User: The target is a Hedgehog/Intein (Hint) domain-containing protein from Sphingomonadaceae: MIGHHIIDIDGCLRATNHSSVSAEDILALGGLATRNLEVWLEIYGESWLLGPLDRVELDADTVAFFRTRAVTPVGFAFNRAERTTIALAA

The starting nanobody, numbered sequentially, is: QWQLVESGGGLVQAGGSLRLSCTASGFTFSDRIMGWYRQTAGNEREWVAAIISGGRTSYADSVKGRFTISRDNAKNTVYLQMNSLKPEDTAVYYCAAGRRIRGIYILSYIYWGQGTPVTVSS

Co-folded model of the target and the binder:
Amino acid sequence: MIGHHIIDIDGCLRATNHSSVSAEDILALGGLATRNLEVWLEIYGESWLLGPLDRVELDADTVAFFRTRAVTPVGFAFNRAERTTIALAA
Amino acid sequence: QWQLVESGGGLVQAGGSLRLSCTASGFTFSDRIMGWYRQTAGNEREWVAAIISGGRTSYADSVKGRFTISRDNAKNTVYLQMNSLKPEDTAVYYCAAGRRIRGIYILSYIYWGQGTPVTVSS
Repeated sequence: MIGHHIIDIDGCLRATNHSSVSAEDILALGGLATRNLEVWLEIYGESWLLGPLDRVELDADTVAFFRTRAVTPVGFAFNRAERTTIALAA
Repeated sequence: QWQLVESGGGLVQAGGSLRLSCTASGFTFSDRIMGWYRQTAGNEREWVAAIISGGRTSYADSVKGRFTISRDNAKNTVYLQMNSLKPEDTAVYYCAAGRRIRGIYILSYIYWGQGTPVTVSS
């Protein structure tokens, strides 16, 4: 399958033909599907935690960067608009 | 303050069609990614479809070719046209609004409606 989108997962480039990805999709593409990991979207030095229902819409003109981390219990959001802020407070 | 109100759910026979609507207020609608999720009894919510402000759409594999998401920015409304309905499409359908972070759209659990139930009878 030839991917139309290139993404970076923990420093390794991957391709996908799907324009919408979840954290679960990212873990699968990175070979990490059985791990208890959080997925973060990295944008210009800022990190955004992806919740289990979040979708990232990939742009054909840019590479999206994802980082995985061990699950942090304090990363549960009660301010859903600012999940990165909540995670940084941990 | 902000509000998302879903409508259009109901009971329909398998093979039938329904059109769901979701009307937004209290935030700028036209520059948001909008989408639909659904939840069946005893299961987690699952993503169904999304539409970015420019109109590009994306769909879960289970609904691709049967469902069409669309938007009318003048009415602050997103639609889900559901055709060729199957009993497994029975769920409460939720409208969601996301954000754009430095050029990247994220459909997230930020804003939710109360849901509109859809039952597809066999």

Advisor: All structures and binding changes here are computational predictions, unconfirmed by measurement.

User: Up, down or flat: how does binding respond to binder Arg56 to Met, Tyr105 to Phe and Ile110 to Leu? Arg56 forms a salt bridge with target Glu57 and a hydrogen bond to target Leu58's backbone. Tyr105 rests against Glu57, pairing backbones, while Ile110 has no steady contact.

Advisor: Down, by prediction. No reliable pose emerges. Losing arginine's polar interactions may contribute, but the substitutions are not separated.

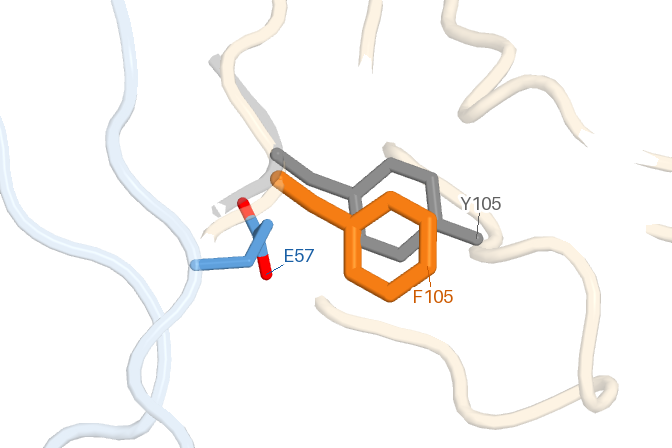
Binder Tyr105 to Phe beside target Glu57, with the old side chain gray, the new orange and target residues blue. Here and below, any dashes link polar atoms that lie close in one sampled model; only those that persist from model to model count as bonds in the text.

User: What happens with Leu107 to Glu, in binder CDR3? Leucine lies against target Arg55, their backbones hydrogen-bonded.

Advisor: Predicted binding decreases sharply, leaving no dependable pose. Despite the nearby arginine, burying a charge beside paired backbones is probably costly.

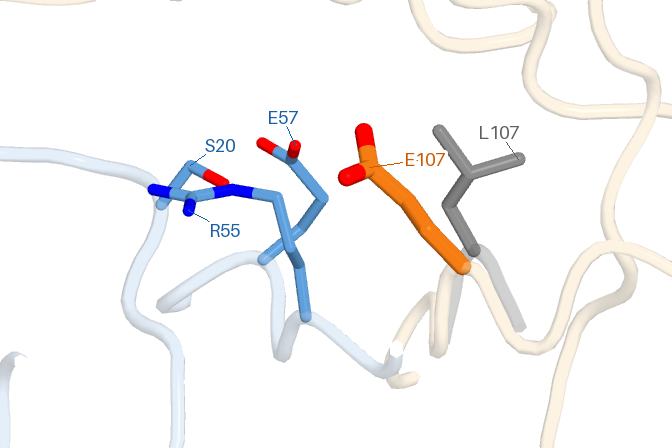
Binder Leu107 to Glu, with target Ser20, Arg55 and Glu57.

User: Tag Thr57 to Asn in binder CDR2 as better, worse or tie. Threonine only grazes target Ser19.

Advisor: A predicted tie. Asparagine finds no steady partner, suggesting a peripheral position.

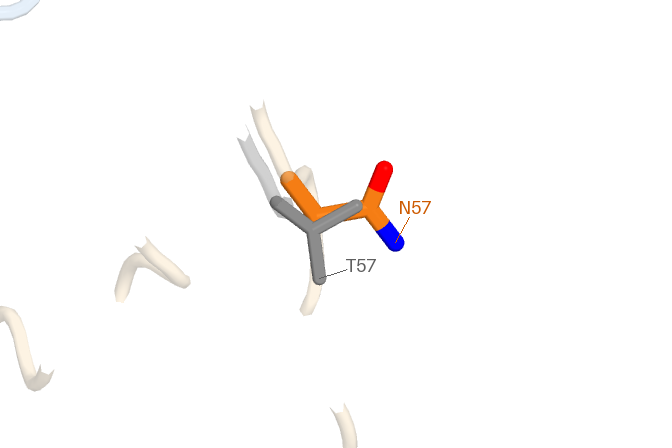
Binder Thr57 to Asn, with no target residue close enough to draw.

User: Judge Ile106 to Phe in CDR3, where isoleucine touches target Leu41: does binding drop?

Advisor: No, it is predicted to hold steady. Phenylalanine meets target Trp48, Leu50, Asp54 and Val56 instead, apparently an even trade.

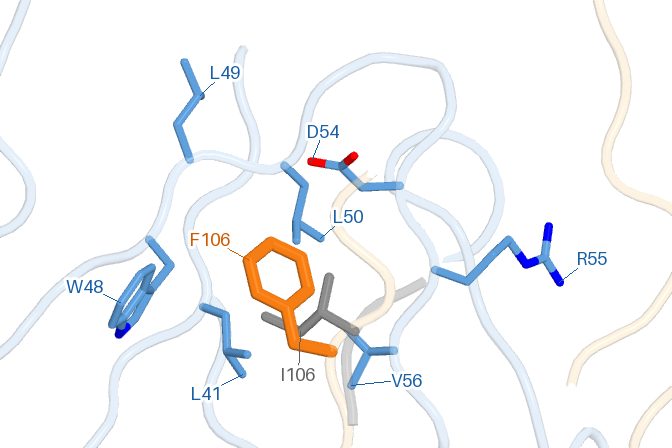
Binder Ile106 to Phe, with target Leu41, Trp48, Leu50, Asp54 and Val56.

User: CDR3's Ile104 sits against target Leu41 and Ile43. True or false: Ile104 to Leu binds less well than the parent sequence.

Advisor: False; it is modelled to bind about as well. Leucine keeps both contacts, so this hydrophobic patch seems to accept either shape.

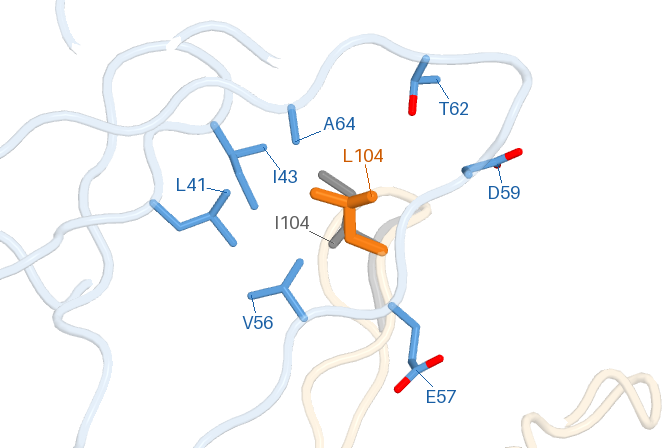
Binder Ile104 to Leu, with target residues including Leu41 and Ile43.

User: Is the Gly103 to Ser variant going to bind worse? This CDR3 glycine has no stable target contact.

Advisor: No, better, the prediction says, and Ser103 joins the parent sequence. Serine also lacks a steady partner, but binder Arg99 now reaches target Ala87. Replacing flexible glycine may stabilize the loop.

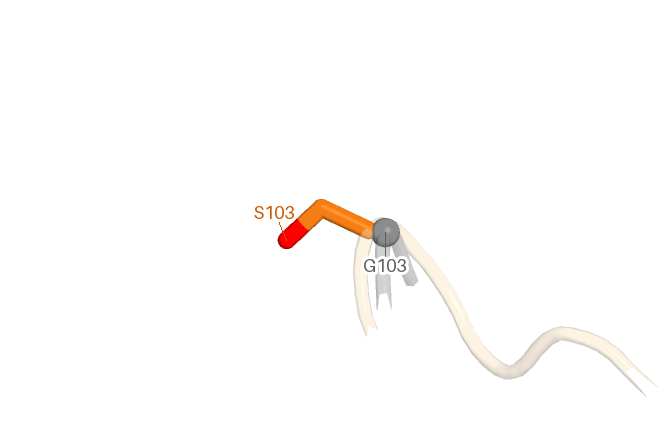
Binder Gly103 to Ser, with no target residue near enough to show.

User: Up, down or flat for Arg102 to Ile? This CDR3 arginine leans on target Ile43 and Tyr44.

Advisor: Down, as computed. Isoleucine keeps only Tyr44, although binder Ile110 gains target Thr85. The shorter, uncharged side chain may span this patch less well.

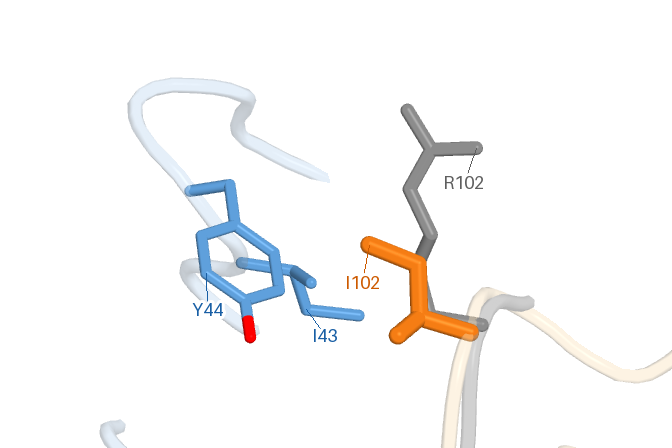
Binder Arg102 to Ile, with target Ile43 and Tyr44.

User: What happens with binder Ile106 to Val, which trims the side chain touching target Leu41?

Advisor: Predicted binding stays put. Valine just brushes target Leu41, Asp54, Arg55 and Val56, while binder Ile104 picks up target Ala64, perhaps compensating.

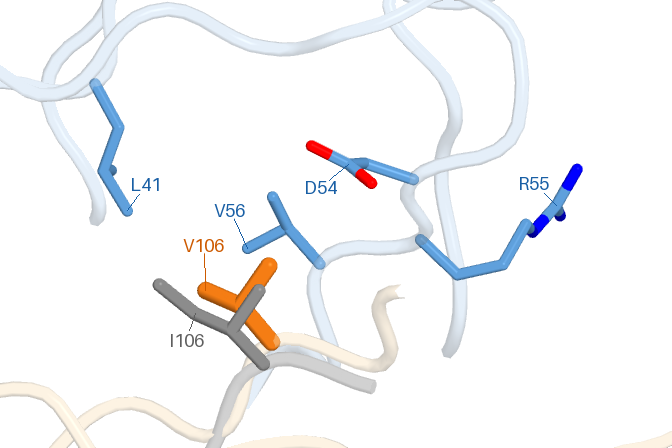
Binder Ile106 to Val, with target Leu41, Asp54, Arg55 and Val56.

User: Better, worse or tie for Ile110 to Asp? In the current parent sequence, this CDR3 isoleucine contacts target Thr84 and Leu88.

Advisor: Better, by prediction, so Asp110 is carried forward. It makes no steady contact, and binder Arg99 loses target Ala87. The contacts do not explain the gain.

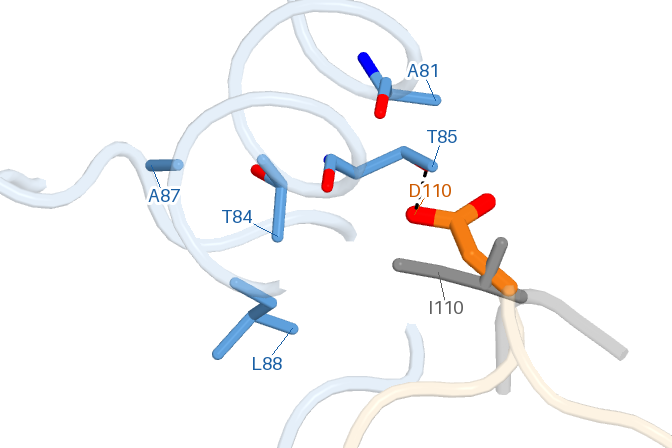
Binder Ile110 to Asp, with target Ala81, Thr84, Thr85, Ala87 and Leu88.

User: Judge Tyr109 to Ser in CDR3, where tyrosine rests on target Leu53: does binding drop?

Advisor: No, modelled binding holds steady, and the parent sequence keeps tyrosine. Serine still touches Leu53 and adds a backbone hydrogen bond to target Asp54, so the ring seems dispensable.

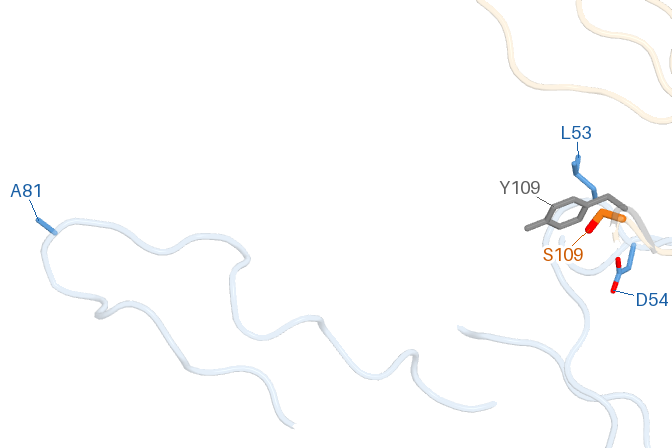
Binder Tyr109 to Ser, with target Leu53, Asp54 and Ala81.

User: True or false: binder Asp110 to Thr, replacing a residue without a steady target partner, weakens binding.

Advisor: True, it is predicted to bind less well. Threonine has no lasting contact either. Since aspartate also beats isoleucine, its negative charge may matter.

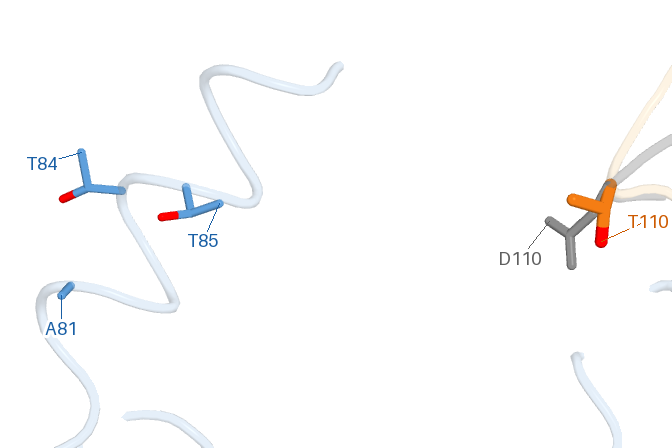
Binder Asp110 to Thr, with target Ala81, Thr84 and Thr85.

User: Will binder Ile52 to Val, Tyr105 to Phe and Ser108 to Thr together bind worse? CDR2's Ile52 and CDR3's Tyr105 touch target Glu57, and Ser108 hydrogen-bonds to target Asp54.

Advisor: Yes, far worse in the prediction. Val52 and Phe105 preserve the Glu57 contacts, including the backbone pairing, while Thr108 touches Asp54 without the hydrogen bond. That loss is a plausible cause, though no substitution is isolated.

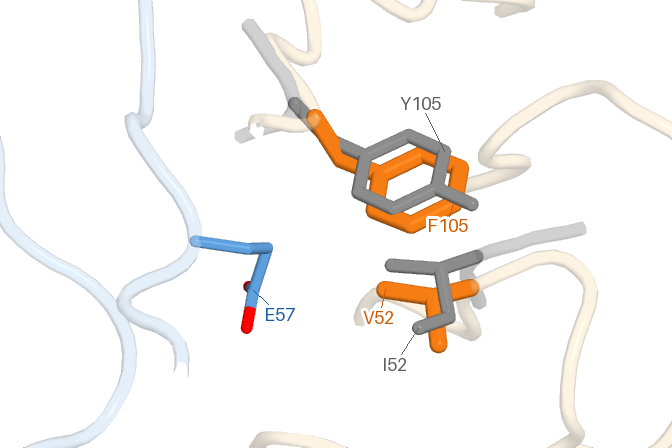
Binder Tyr105 to Phe and Ile52 to Val, with target Glu57.

User: Up, down or flat for binder Arg32 to Asn and Ile33 to Val in CDR1, plus Asp110 to Asn? Only Ile33 has a steady contact, with target Glu57.

Advisor: Predicted binding goes down. Val33 scarcely reaches Glu57, neither asparagine engages the target, and binder Arg56 loses its salt bridge to Glu57. Looser packing there or the lost charge at binder position 110 could contribute.

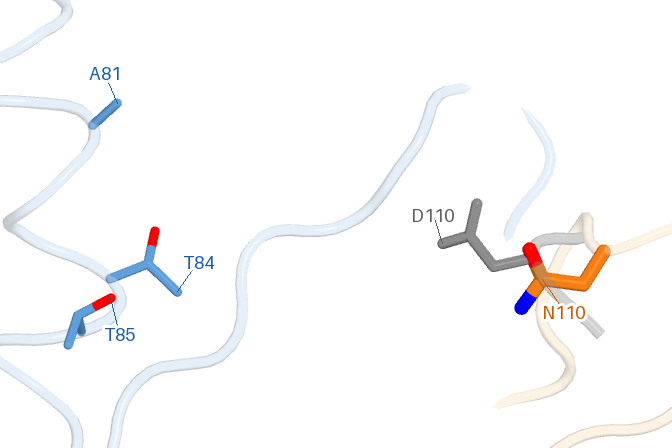
Binder Asp110 to Asn, with target Ala81, Thr84 and Thr85.

User: What happens with binder Arg32 to Tyr, Arg102 to Tyr and Asp110 to Ser? Of these, only Arg102 steadily touches the target, at Tyr44.

Advisor: Computed binding decreases. Tyr102 contacts target Ile43 and Tyr44 and hydrogen-bonds to target Glu46, Ser110 skims target Ile86, and Tyr32 has no partner. Binder Trp112 loses target Leu53. That loss, or removing aspartate, may outweigh the added contacts.

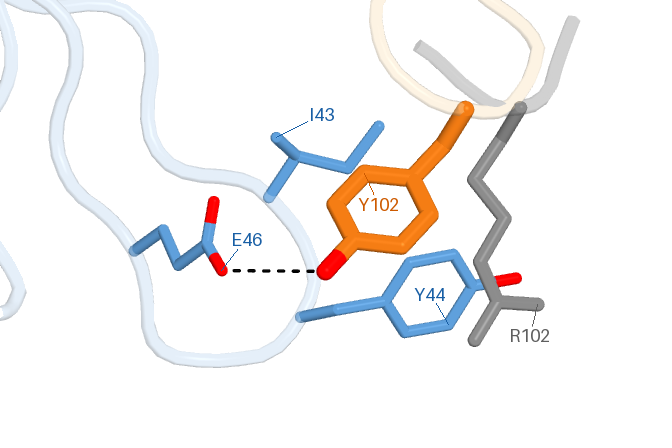
Binder Arg102 to Tyr, with target Ile43, Tyr44 and Glu46.

User: Tag binder Ile52 to Arg, Tyr109 to Ser and Tyr111 to Arg: better, worse or tie? Ile52 touches target Glu57, Tyr109 touches target Leu53, and Tyr111 has no steady contact.

Advisor: Better, as predicted binding goes, and all three enter the parent sequence. Arg52 hydrogen-bonds to target Leu58's backbone and forms a salt bridge with target Asp59. Ser109 keeps Leu53 and hydrogen-bonds to target Asp54 through backbone and side chain, while Arg111 stays unengaged. Binder Arg56 gives up its bonds to Glu57 and Leu58, and binder Arg45 leaves Leu53. Ser109 alone ties, so the arginines probably contribute, perhaps through Arg52 complementing this acidic stretch.

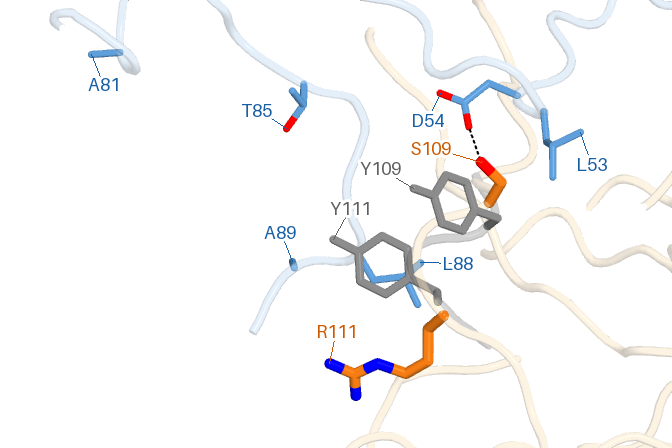
Binder Tyr109 to Ser and Tyr111 to Arg, with target residues including Leu53, Asp54 and Leu88.

User: Judge binder Ile106 to Pro, where isoleucine now contacts target Leu41 and Ile86: does binding drop?

Advisor: Yes, predicted binding drops steeply. The pose changes, placing proline against target Ile43 and Trp48. Its constrained backbone may disrupt the pairing made by binder Tyr105 and Leu107 on either side.

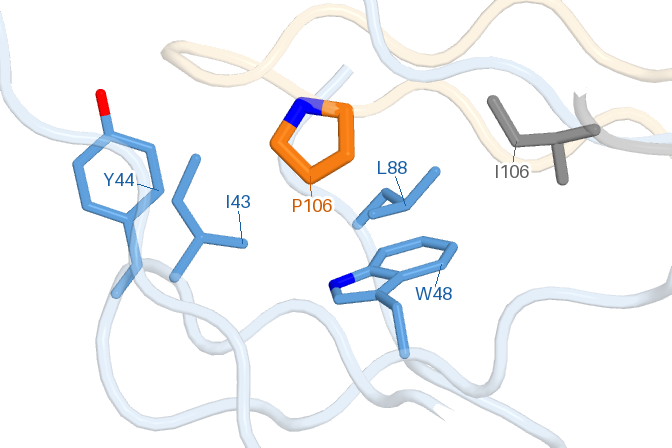
Binder Ile106 to Pro, with the old binder laid onto the new pose near target Ile43, Tyr44, Trp48 and Leu88.

User: True or false: CDR3's Gly98 to Thr, Ile106 to Gln and Asp110 to Gln weaken binding. Gly98 grazes target Leu88, Ile106 contacts target Leu41 and Ile86, and Asp110 now touches target Ala87.

Advisor: True, the variant is expected to bind far less well. Without a trustworthy pose the cause is uncertain, but crowding at Thr98, polar Gln106 on a hydrophobic patch and the lost charge are all candidates.

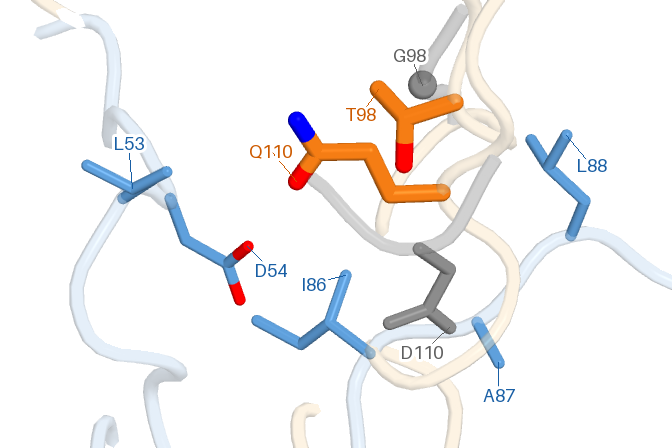
Binder Asp110 to Gln and Gly98 to Thr, laid onto the parent sequence's pose near target Leu53, Asp54, Ile86, Ala87 and Leu88.

User: Which design comes out best, and what does this target want?

Advisor: The best carries Ile52 to Arg, Gly103 to Ser, Tyr109 to Ser, Ile110 to Asp and Tyr111 to Arg: QWQLVESGGGLVQAGGSLRLSCTASGFTFSDRIMGWYRQTAGNEREWVAAIRSGGRTSYADSVKGRFTISRDNAKNTVYLQMNSLKPEDTAVYYCAAGRRIRSIYILSSDRWGQGTPVTVSS

It is predicted to bind far better than the start, with a confidently modelled interface.

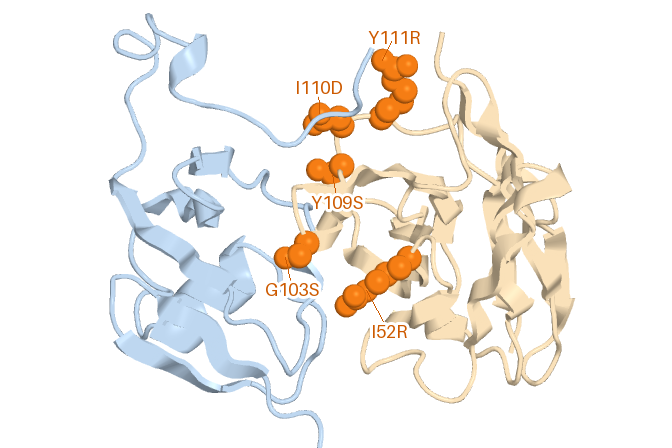
The whole final complex, with the target pale blue, the binder pale orange and side chains that differ from the start as orange spheres.

The predictions favor a CDR3 that pairs with the target's strand, binder Tyr105 and Leu107 bonding backbone to backbone with target Glu57 and Arg55. Hydrophobic binder residues at 101, 104 and 106 cover target Leu41, Ile43, Trp48 and Ile86, and the long binder Arg102 reaches target Tyr44. In the framework, Tyr37 and Trp112 hold target Leu53, while Trp47 meets target Ser20 and Arg55.

The target's acidic residues take polar partners: binder Arg52 and Arg56 for Asp59, binder Ser58 for Glu57, and binder Ser109 for Asp54. Binder Ser103 and Asp110 are also favored, though direct contacts do not explain why.

In the binder, the predictions argue against glutamate at 107, proline at 106, isoleucine at 102 and replacing Asp110. Phe105, Gln106 and Thr108 are suspect too, but appear only in combination with other substitutions.